The target is a MobA/MobL family protein from Acinetobacter, possibly a single domain of it.

Target sequence: MAIYHCSIQPISRSDGRSIVACAAYRAGEKLECDTYGKTQDYTRKTGIEYKQIFAPVGASPDLLDRQTLWNQVEQSELKKDGSIKQEARLAKEVEVALPHELDKAQRQALVTELCQSLVKAYGGAVDVAIHAPHTHGGSDERNFHAHILMTTRTATAKGLGAKVRELDQNSTLKKI

Starting minibinder sequence: QEEYEEEYEEEEEDLEEYEEEYYEGGYYEEGEEVSEELFEAFLEALKSAAKALKAGNKEKLRTFLQQLANFILYLLRQ

Computed backbone of the complex, before any changes:
């Protein structure tokens, strides 16, 4: 029997921390944060099965680079004078347990189709990582999880665009 | 195994300790609280997508994941 859980949470700026650090940690990568002049190096993190960025058709290919994408997000949420806007909403994160009966290729296929559906529906870019379970001891109830970071702005041919309006398609879920 | 990985994570946690409060993974938090009915609908769509995937039915897979994506976006409006 699988244990499923899901969370959806905003990621906001606080105490000078950056969304670049958040993205670097989830991807297990080394990224430079331009806004704070910091290197965020999580290359020693293990258990990352898959990572990929998705963007709408026609979006700038630069947005498919993790460092570029999240630095643009940081820059887009500064005040006009370049100072920190403390209350900026930098991203939304969806964390979802993946069904345990799926194998590696199937987990990737499910996440790929979900992320493509997301970007098509809302027009922003998403950055997903699939993490292996941290549990040992043979519990079949432990799951791989997908961490999906979603921009709050559209992804366009010129880079990040306007803040995303809410979608009108909620009615389709109510007919299930 | 978990302890083994956490020892490696402890080295990363030393680097990330000053950021931990700022960038919580979903592991700490159950996320925004949603109604039990909404959570069950989310879970049912996810299970249906998994069944479609194992059956090789790409059209149903796309349909269920489009529904799941729209549901996620609905929740994000709250």
């Amino acid at each position: 029997m699988a244990i499923y859980h899901c969370s959806i949470q905003p990621i906001s700026r606080s105490d000078g921390r950056s969304i670049v650090a958040c993205a670097a940690y989830r991807a297990g990568e080394k990224l430079e944060c331009d806004t704070y002049g910091k290197t965020q190096d999580y290359t020693r993190k293990t258990g990352i099965e898959y990572k990929q960025i998705f963007a709408p058709v026609g979006a700038s290919p630069d947005l498919l680079d993790r460092q570029t994408l999240w630095n643009q997000v940081e820059q887009s949420e500064l005040k006009k004078d370049g100072s920190i806007k403390q209350e900026a909403r930098l991203a939304k994160e969806v964390e979802v347990a993946l069904p345990h009966e799926l194998d590696k290729a199937q987990r990737q296929a499910l996440v790929t189709e979900l992320c493509q559906s997301l970007v098509k529906a809302y027009g922003g870019a998403v950055d997903v990582a699939i993490h292996a379970p941290h549990t040992h001891g043979g519990s079949d109830e432990r799951n791989f999880h997908a961490h999906i970071l979603m921009t709050t702005r559209t992804a366009t041919a010129k880079g990040l665009g306007a803040k995303v309006r809410e979608l009108d398609q909620n009615s389709t879920l109510k007919k299930i | 195994q978990e302890e083994y990985e956490e020892e490696y994570e402890e080295e990363e946690e030393d680097l990330e300790e000053y950021e931990e409060e700022y960038y919580e993974g979903g592991y700490y938090e159950e996320g925004e609280e949603v109604s039990e009915e909404l959570f069950e609908a989310f879970l049912e769509a996810l299970k249906s997508a998994a069944k479609a995937l194992k059956a090789g039915n790409k059209e149903k897979l796309r349909t269920f994941l489009q529904q799941l994506a729209n549901f996620i976006l609905y929740l994000l409006r709250q």

All structures and outcomes here are computed predictions, and none has been measured in the laboratory.

The first design makes the replacements E12R and Y23E, and predicted affinity is about the same as at the start. Both lie in the binder's long N-terminal loop. Position 12 has no lasting contact with either charge. Tyr23 only grazes the target's Arg17, and after a shift in pose Glu23 is just as loosely placed near the target's Glu95 and Lys175. The starting sequence remains the current lead.

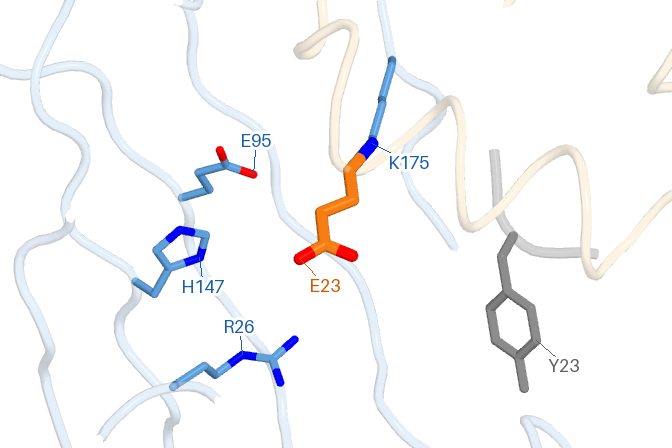
Y23E near the target's Arg26, Glu95, His147 and Lys175, with the old side chain in gray (overlaid on the new pose), the new one in orange and target residues in blue. Throughout, dashed lines are the polar contacts of just the one model drawn; some don't hold up in repeat predictions, and the text doesn't count them.

Y22D with I72L is predicted to weaken binding. Loop position 22 stays away from the target, whereas Ile72, in the binder's second helix, rests against the target's hydrophobic Val94, Leu114 and Leu118. Leucine misses Leu118, and as the binder moves, its Arg77 leaves the target's Glu166. Leucine has the volume of isoleucine but branches farther from the backbone, so shape is a likely cause. Neither replacement is kept.

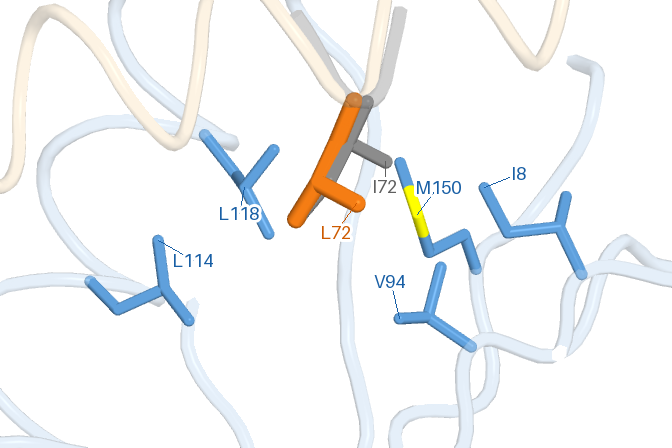
I72L among the target's Ile8, Val94, Leu114, Leu118 and Met150.

K51R and L76M together bring a predicted gain. Position 51, in the first helix, makes no stable contact before or after. At the end of the second helix, Met76 keeps leucine's contacts with the target's Ile8, Lys92 and Met150 and, in an adjusted pose, also reaches Leu167. The longer, flexible side chain probably fills this largely nonpolar site better, although it is not tested alone. This design becomes the current lead.

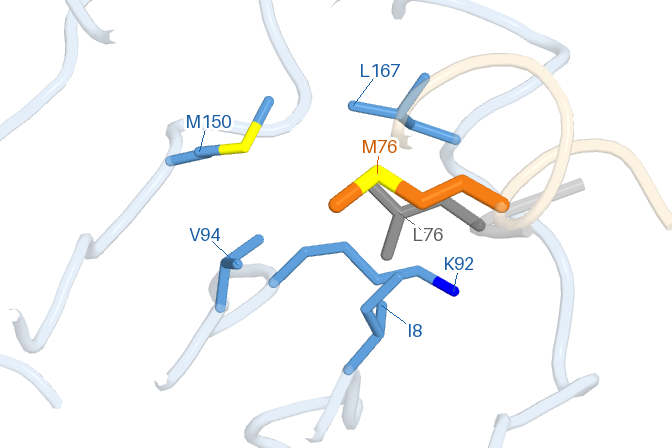
L76M with the target's Ile8, Lys92, Val94, Met150 and Leu167.

With E17D and I72V, the modelled interaction gets much weaker. Loop position 17 has no regular partner either way. In the current lead, Ile72 meets the target's Val94 and Leu118, but the shorter valine reaches only Leu118. The binder resettles, adding first-helix contacts with the target's Cys6 and Leu102 while losing packing against Glu113 and Leu110. Taken with the leucine result, this suggests that position 72 needs both the length and the branching of isoleucine. The pair is dropped.

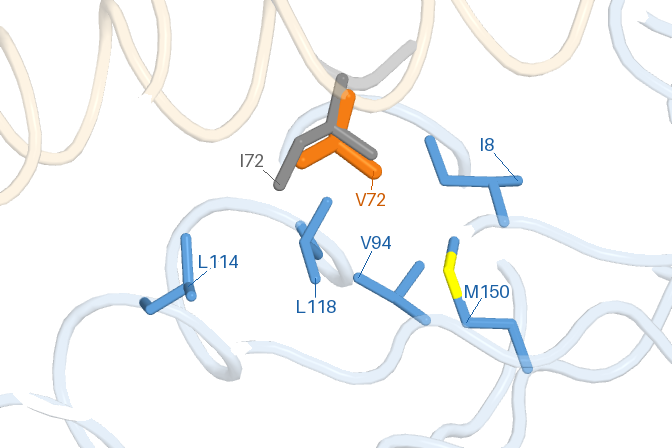
I72V facing the target's Ile8, Val94, Leu114, Leu118 and Met150.

Combining L61V and L73W, both in the second helix, is expected to reduce affinity. Leu61 brushes the target's Glu113, and valine loses even that. Leu73 sits against the target's Leu118, Ala121 and Tyr122; tryptophan keeps Tyr122 but exchanges the others for Glu166 and Leu167. The binder's Leu53 and Leu65 also separate from Gln106 and Leu114, respectively. The large ring may push the helix out of place, though the valine could contribute. The current lead stands.

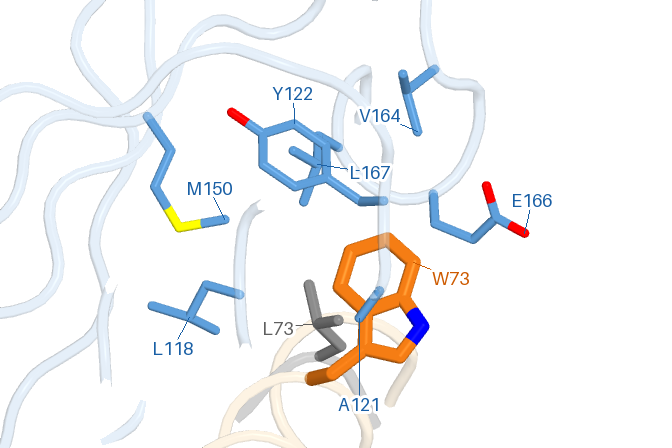
L73W beside the target's Leu118, Ala121, Tyr122, Glu166 and Leu167.

E17R, K54R and Q66R leave predicted affinity essentially unchanged. Position 17 still finds no partner, and position 66 only skims the target's Ser117. Lys54, at the end of the first helix, donates hydrogen bonds to the target's Gln106 and the backbone of Glu101. Arginine instead lies against Glu101 and Leu102, and the binder's Ala50 also meets Leu102. The added packing may offset the missing hydrogen bonds, but nothing is carried forward.

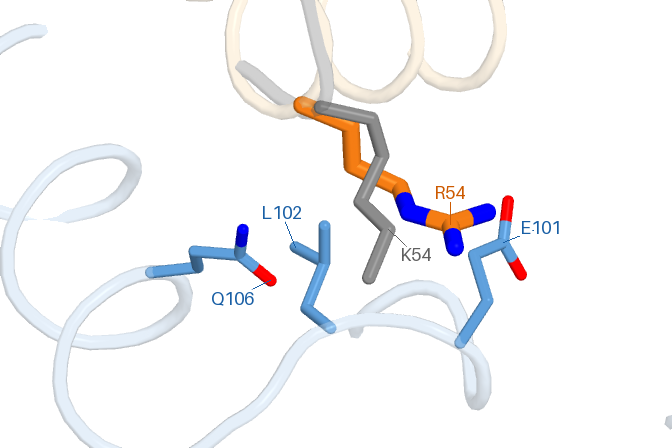
K54R next to the target's Glu101, Leu102 and Gln106.

The loop replacements E11A and V34I give neither a predicted gain nor a loss. Position 11 stays out of the interface. Val34 leans on Leu173 and Ile176 near the target's C-terminus, while isoleucine, with the binder repositioned, touches only Leu173. This peripheral contact appears forgiving, and the current lead is retained.

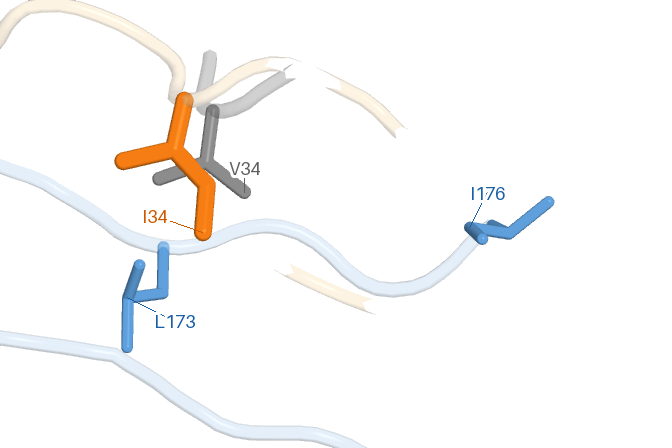
V34I by the target's Leu173 and Ile176.

For E7F, F42L and R77K, predicted affinity decreases. Loop position 7 has no consistent contact, and either basic residue at 77 lies against the target's Glu166. The clearest difference is in the first helix, where Phe42 spans the target's strand residues Cys6 and Val96 and leucine covers only Cys6. The binder's Phe39 moves onto Cys6 too, apparently without compensating. The missing ring is a plausible cause, and all three replacements are discarded.

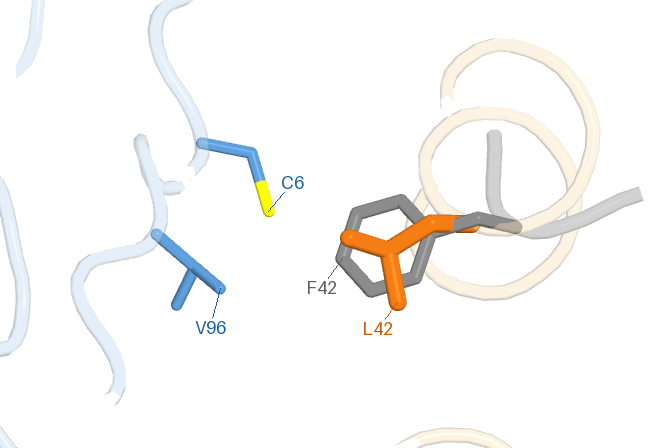
F42L opposite the target's Cys6 and Val96.

The set E16D, E32R and L65A is predicted to strengthen binding. In the loop, position 16 remains free, and Arg32 adds a faint touch on the target's Leu173 to the one on Thr172. In the second helix, Leu65 contacts the target's Leu110, Glu113 and Leu114, while alanine retains only Glu113. The pose changes, bringing the binder's Leu61 against Leu110 and Glu113, although Arg62 loses its packing on Glu113 and Leu68 leaves Leu114. A smaller residue may let the helix seat differently, but the contacts do not fully explain the gain or assign it to one replacement. This is now the current lead.

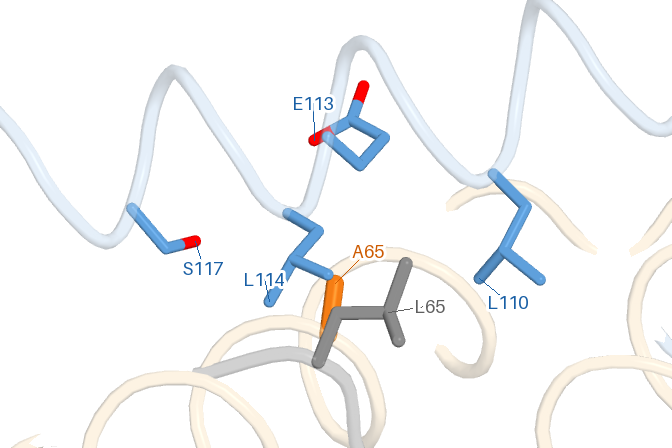
L65A alongside the target's Leu110, Glu113, Leu114 and Ser117.

E36R with K54R has no clear effect on predicted binding. Position 36, early in the first helix, does not engage the target. Arg54 rests on the target's Glu101 but again lacks lysine's hydrogen bonds. The binder's loop picks up the target's Tyr25, Arg26 and Ile176, while its Leu75 leaves Leu173. These exchanges may cancel, and neither replacement is adopted.

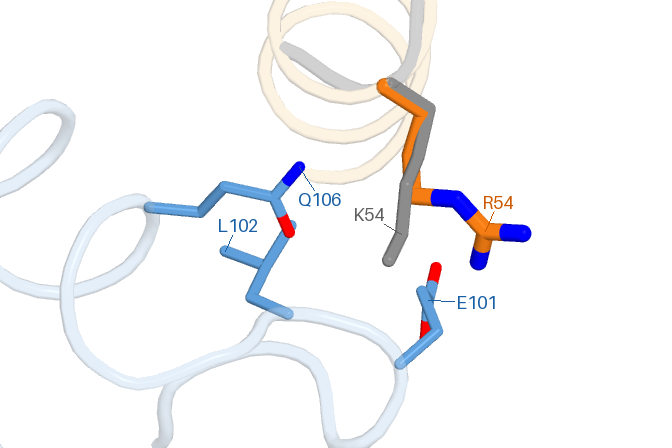
K54R with the target's Glu101, Leu102 and Gln106.

After F39L and L43N in the first helix, the modelled interaction is about as strong as before. Phe39 is only marginally near the target's Tyr4 and Ile176, whereas leucine settles on Ile176. Asn43 preserves leucine's contact with Tyr4 and hydrogen-bonds to its backbone. The binder's Lys47 also meets Tyr4 and bonds to the backbone of the target's Ala2. Such bonds may do little more than replace those made with water. The current lead is unchanged.

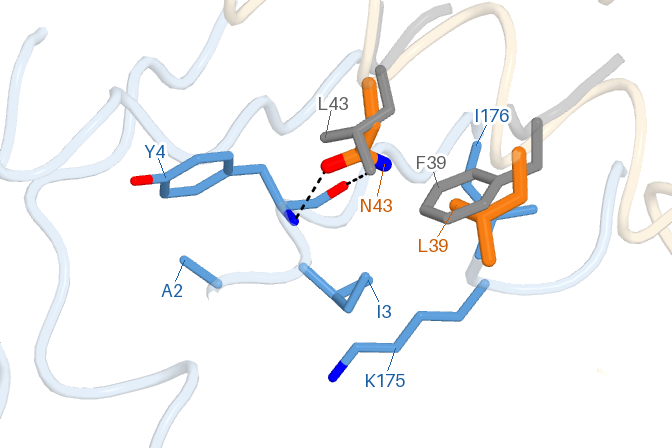
L43N and F39L near the target's Ala2, Ile3, Tyr4, Lys175 and Ile176.

E17L and G31A are expected to leave affinity where it is. The binder's Leu17 now grazes the target's Arg17, and position 31 trades a glancing contact with the target's Thr172 for one with Leu173. Neither loop residue seems to bury enough surface to matter, and neither is kept.

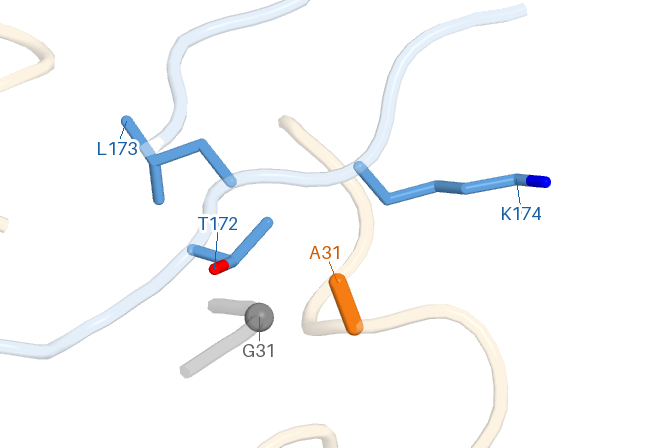
G31A near the target's Thr172, Leu173 and Lys174, with the old binder overlaid on the new pose.

With Y22M and Y23F, predicted affinity holds steady. Of the original loop tyrosines, only Tyr23 even brushes the target, at Lys174. In the new pose, Met22 meets the target's Arg17, and Phe23 nestles among the target's Arg17, Ala21, Cys22, Tyr25 and Tyr42, with a backbone hydrogen bond to Arg26. These contacts would suggest a gain, so they do not explain the result; ordering a flexible loop may carry a cost. The current lead stays.

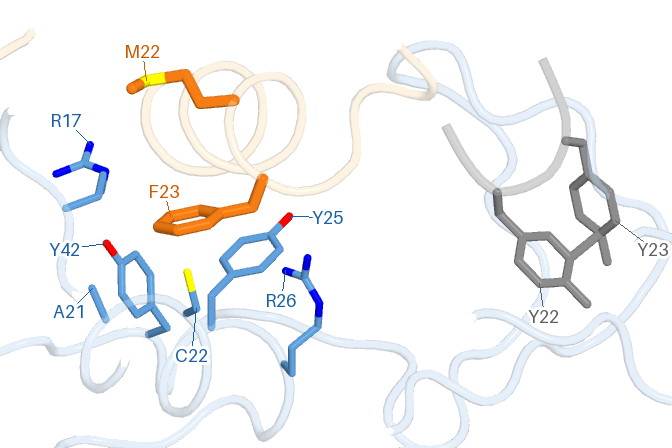
Y23F and Y22M by the target's Arg17, Ala21, Cys22, Tyr25, Arg26 and Tyr42, with the old binder superimposed on the new pose.

E7A, L43N and L75M make little difference to the modelled interaction. Position 7 remains unengaged, and Asn43 again bonds to the backbone of the target's Tyr4. In the second helix, Leu75 bridges the target's Ile8 and Leu173, while methionine keeps only Ile8. New contacts from the binder's Phe39 and Lys47 to the target's Ile3 and Tyr4 may balance this. The replacements are set aside.

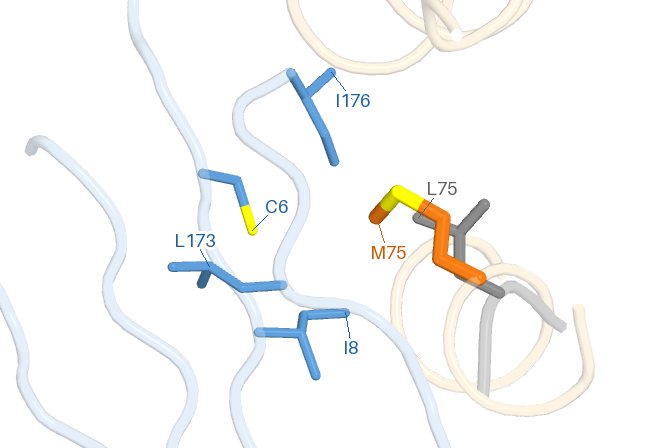
L75M with the target's Cys6, Ile8, Leu173 and Ile176.

The pair E17S and Y22F is neutral for predicted affinity. The pose moves, but neither loop position has a persistent contact before or after, which fits the lack of effect. The current lead carries on.

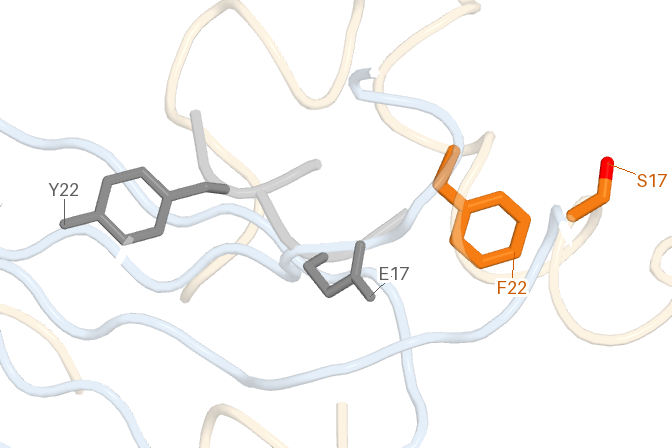
Y22F and E17S, with the old binder overlaid on the new pose and no target residue close enough to draw.

Y23E, K54R and L75M produce no appreciable change in predicted binding. Glu23 gives up tyrosine's faint contact with the target's Lys174, Arg54 only hovers near Glu101, Leu102 and Gln106, and Met75 this time holds Leu173 instead of Ile8. The binder's loop gains contacts with the target's Tyr25 and Gln9, perhaps compensating. None of these replacements is retained.

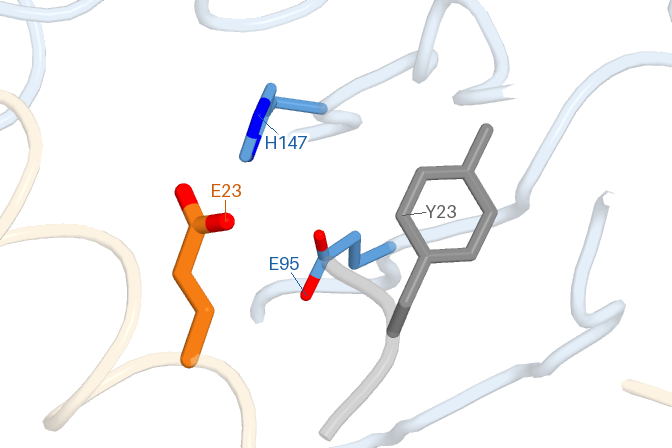
Y23E near the target's Glu95 and His147, with the old binder superimposed on the new pose.

The best design overall carries E16D, E32R, K51R, L65A and L76M. It is predicted to bind more strongly than the start, with a confidently modelled interface.

Final sequence: QEEYEEEYEEEEEDLDEYEEEYYEGGYYEEGREVSEELFEAFLEALKSAARALKAGNKEKLRTFAQQLANFILYLMRQ

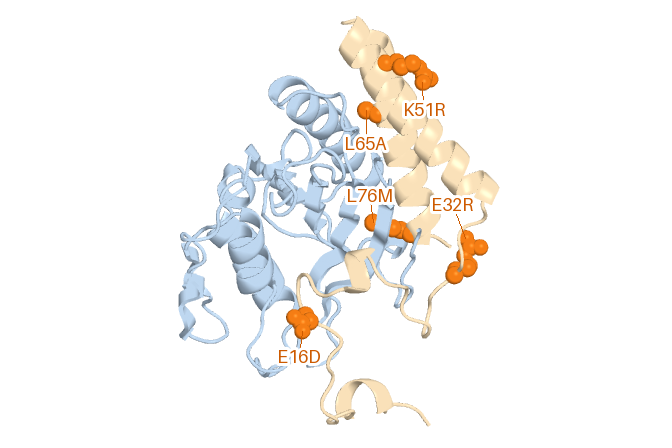
The final complex, with the target in pale blue, the binder in pale orange and side chains that differ from the start as orange spheres.

For this target, the predictions favor two helices presenting closely fitted hydrophobic side chains. On the binder's first helix, they favor aromatic Phe42 against the target's Cys6 and Val96, with nonpolar Leu46, Ala50 and Leu53 covering Pro99, Leu102 and Leu110. On the second, they favor Ile72 against the target's Val94, Leu114 and Leu118, Leu73 against Leu118, Ala121 and Tyr122, and a long, flexible Met76 reaching Ile8, Met150 and Leu167. A small Ala65, with Leu61 covering the target's Leu110, also belongs to the favored arrangement.

Basic binder residues suit the acidic edges: Arg62 forms a salt bridge with Glu113, Arg77 lies against Glu166, and lysine or arginine at 54 sits by Glu101. Position 43 tolerates asparagine and position 75 methionine, while the loop accepts varied chemistry, and extra contacts there need not bring a predicted gain. The predictions argue against leucine or valine at 72, tryptophan at 73 and leucine at 42, with the caution that each is seen only alongside other replacements.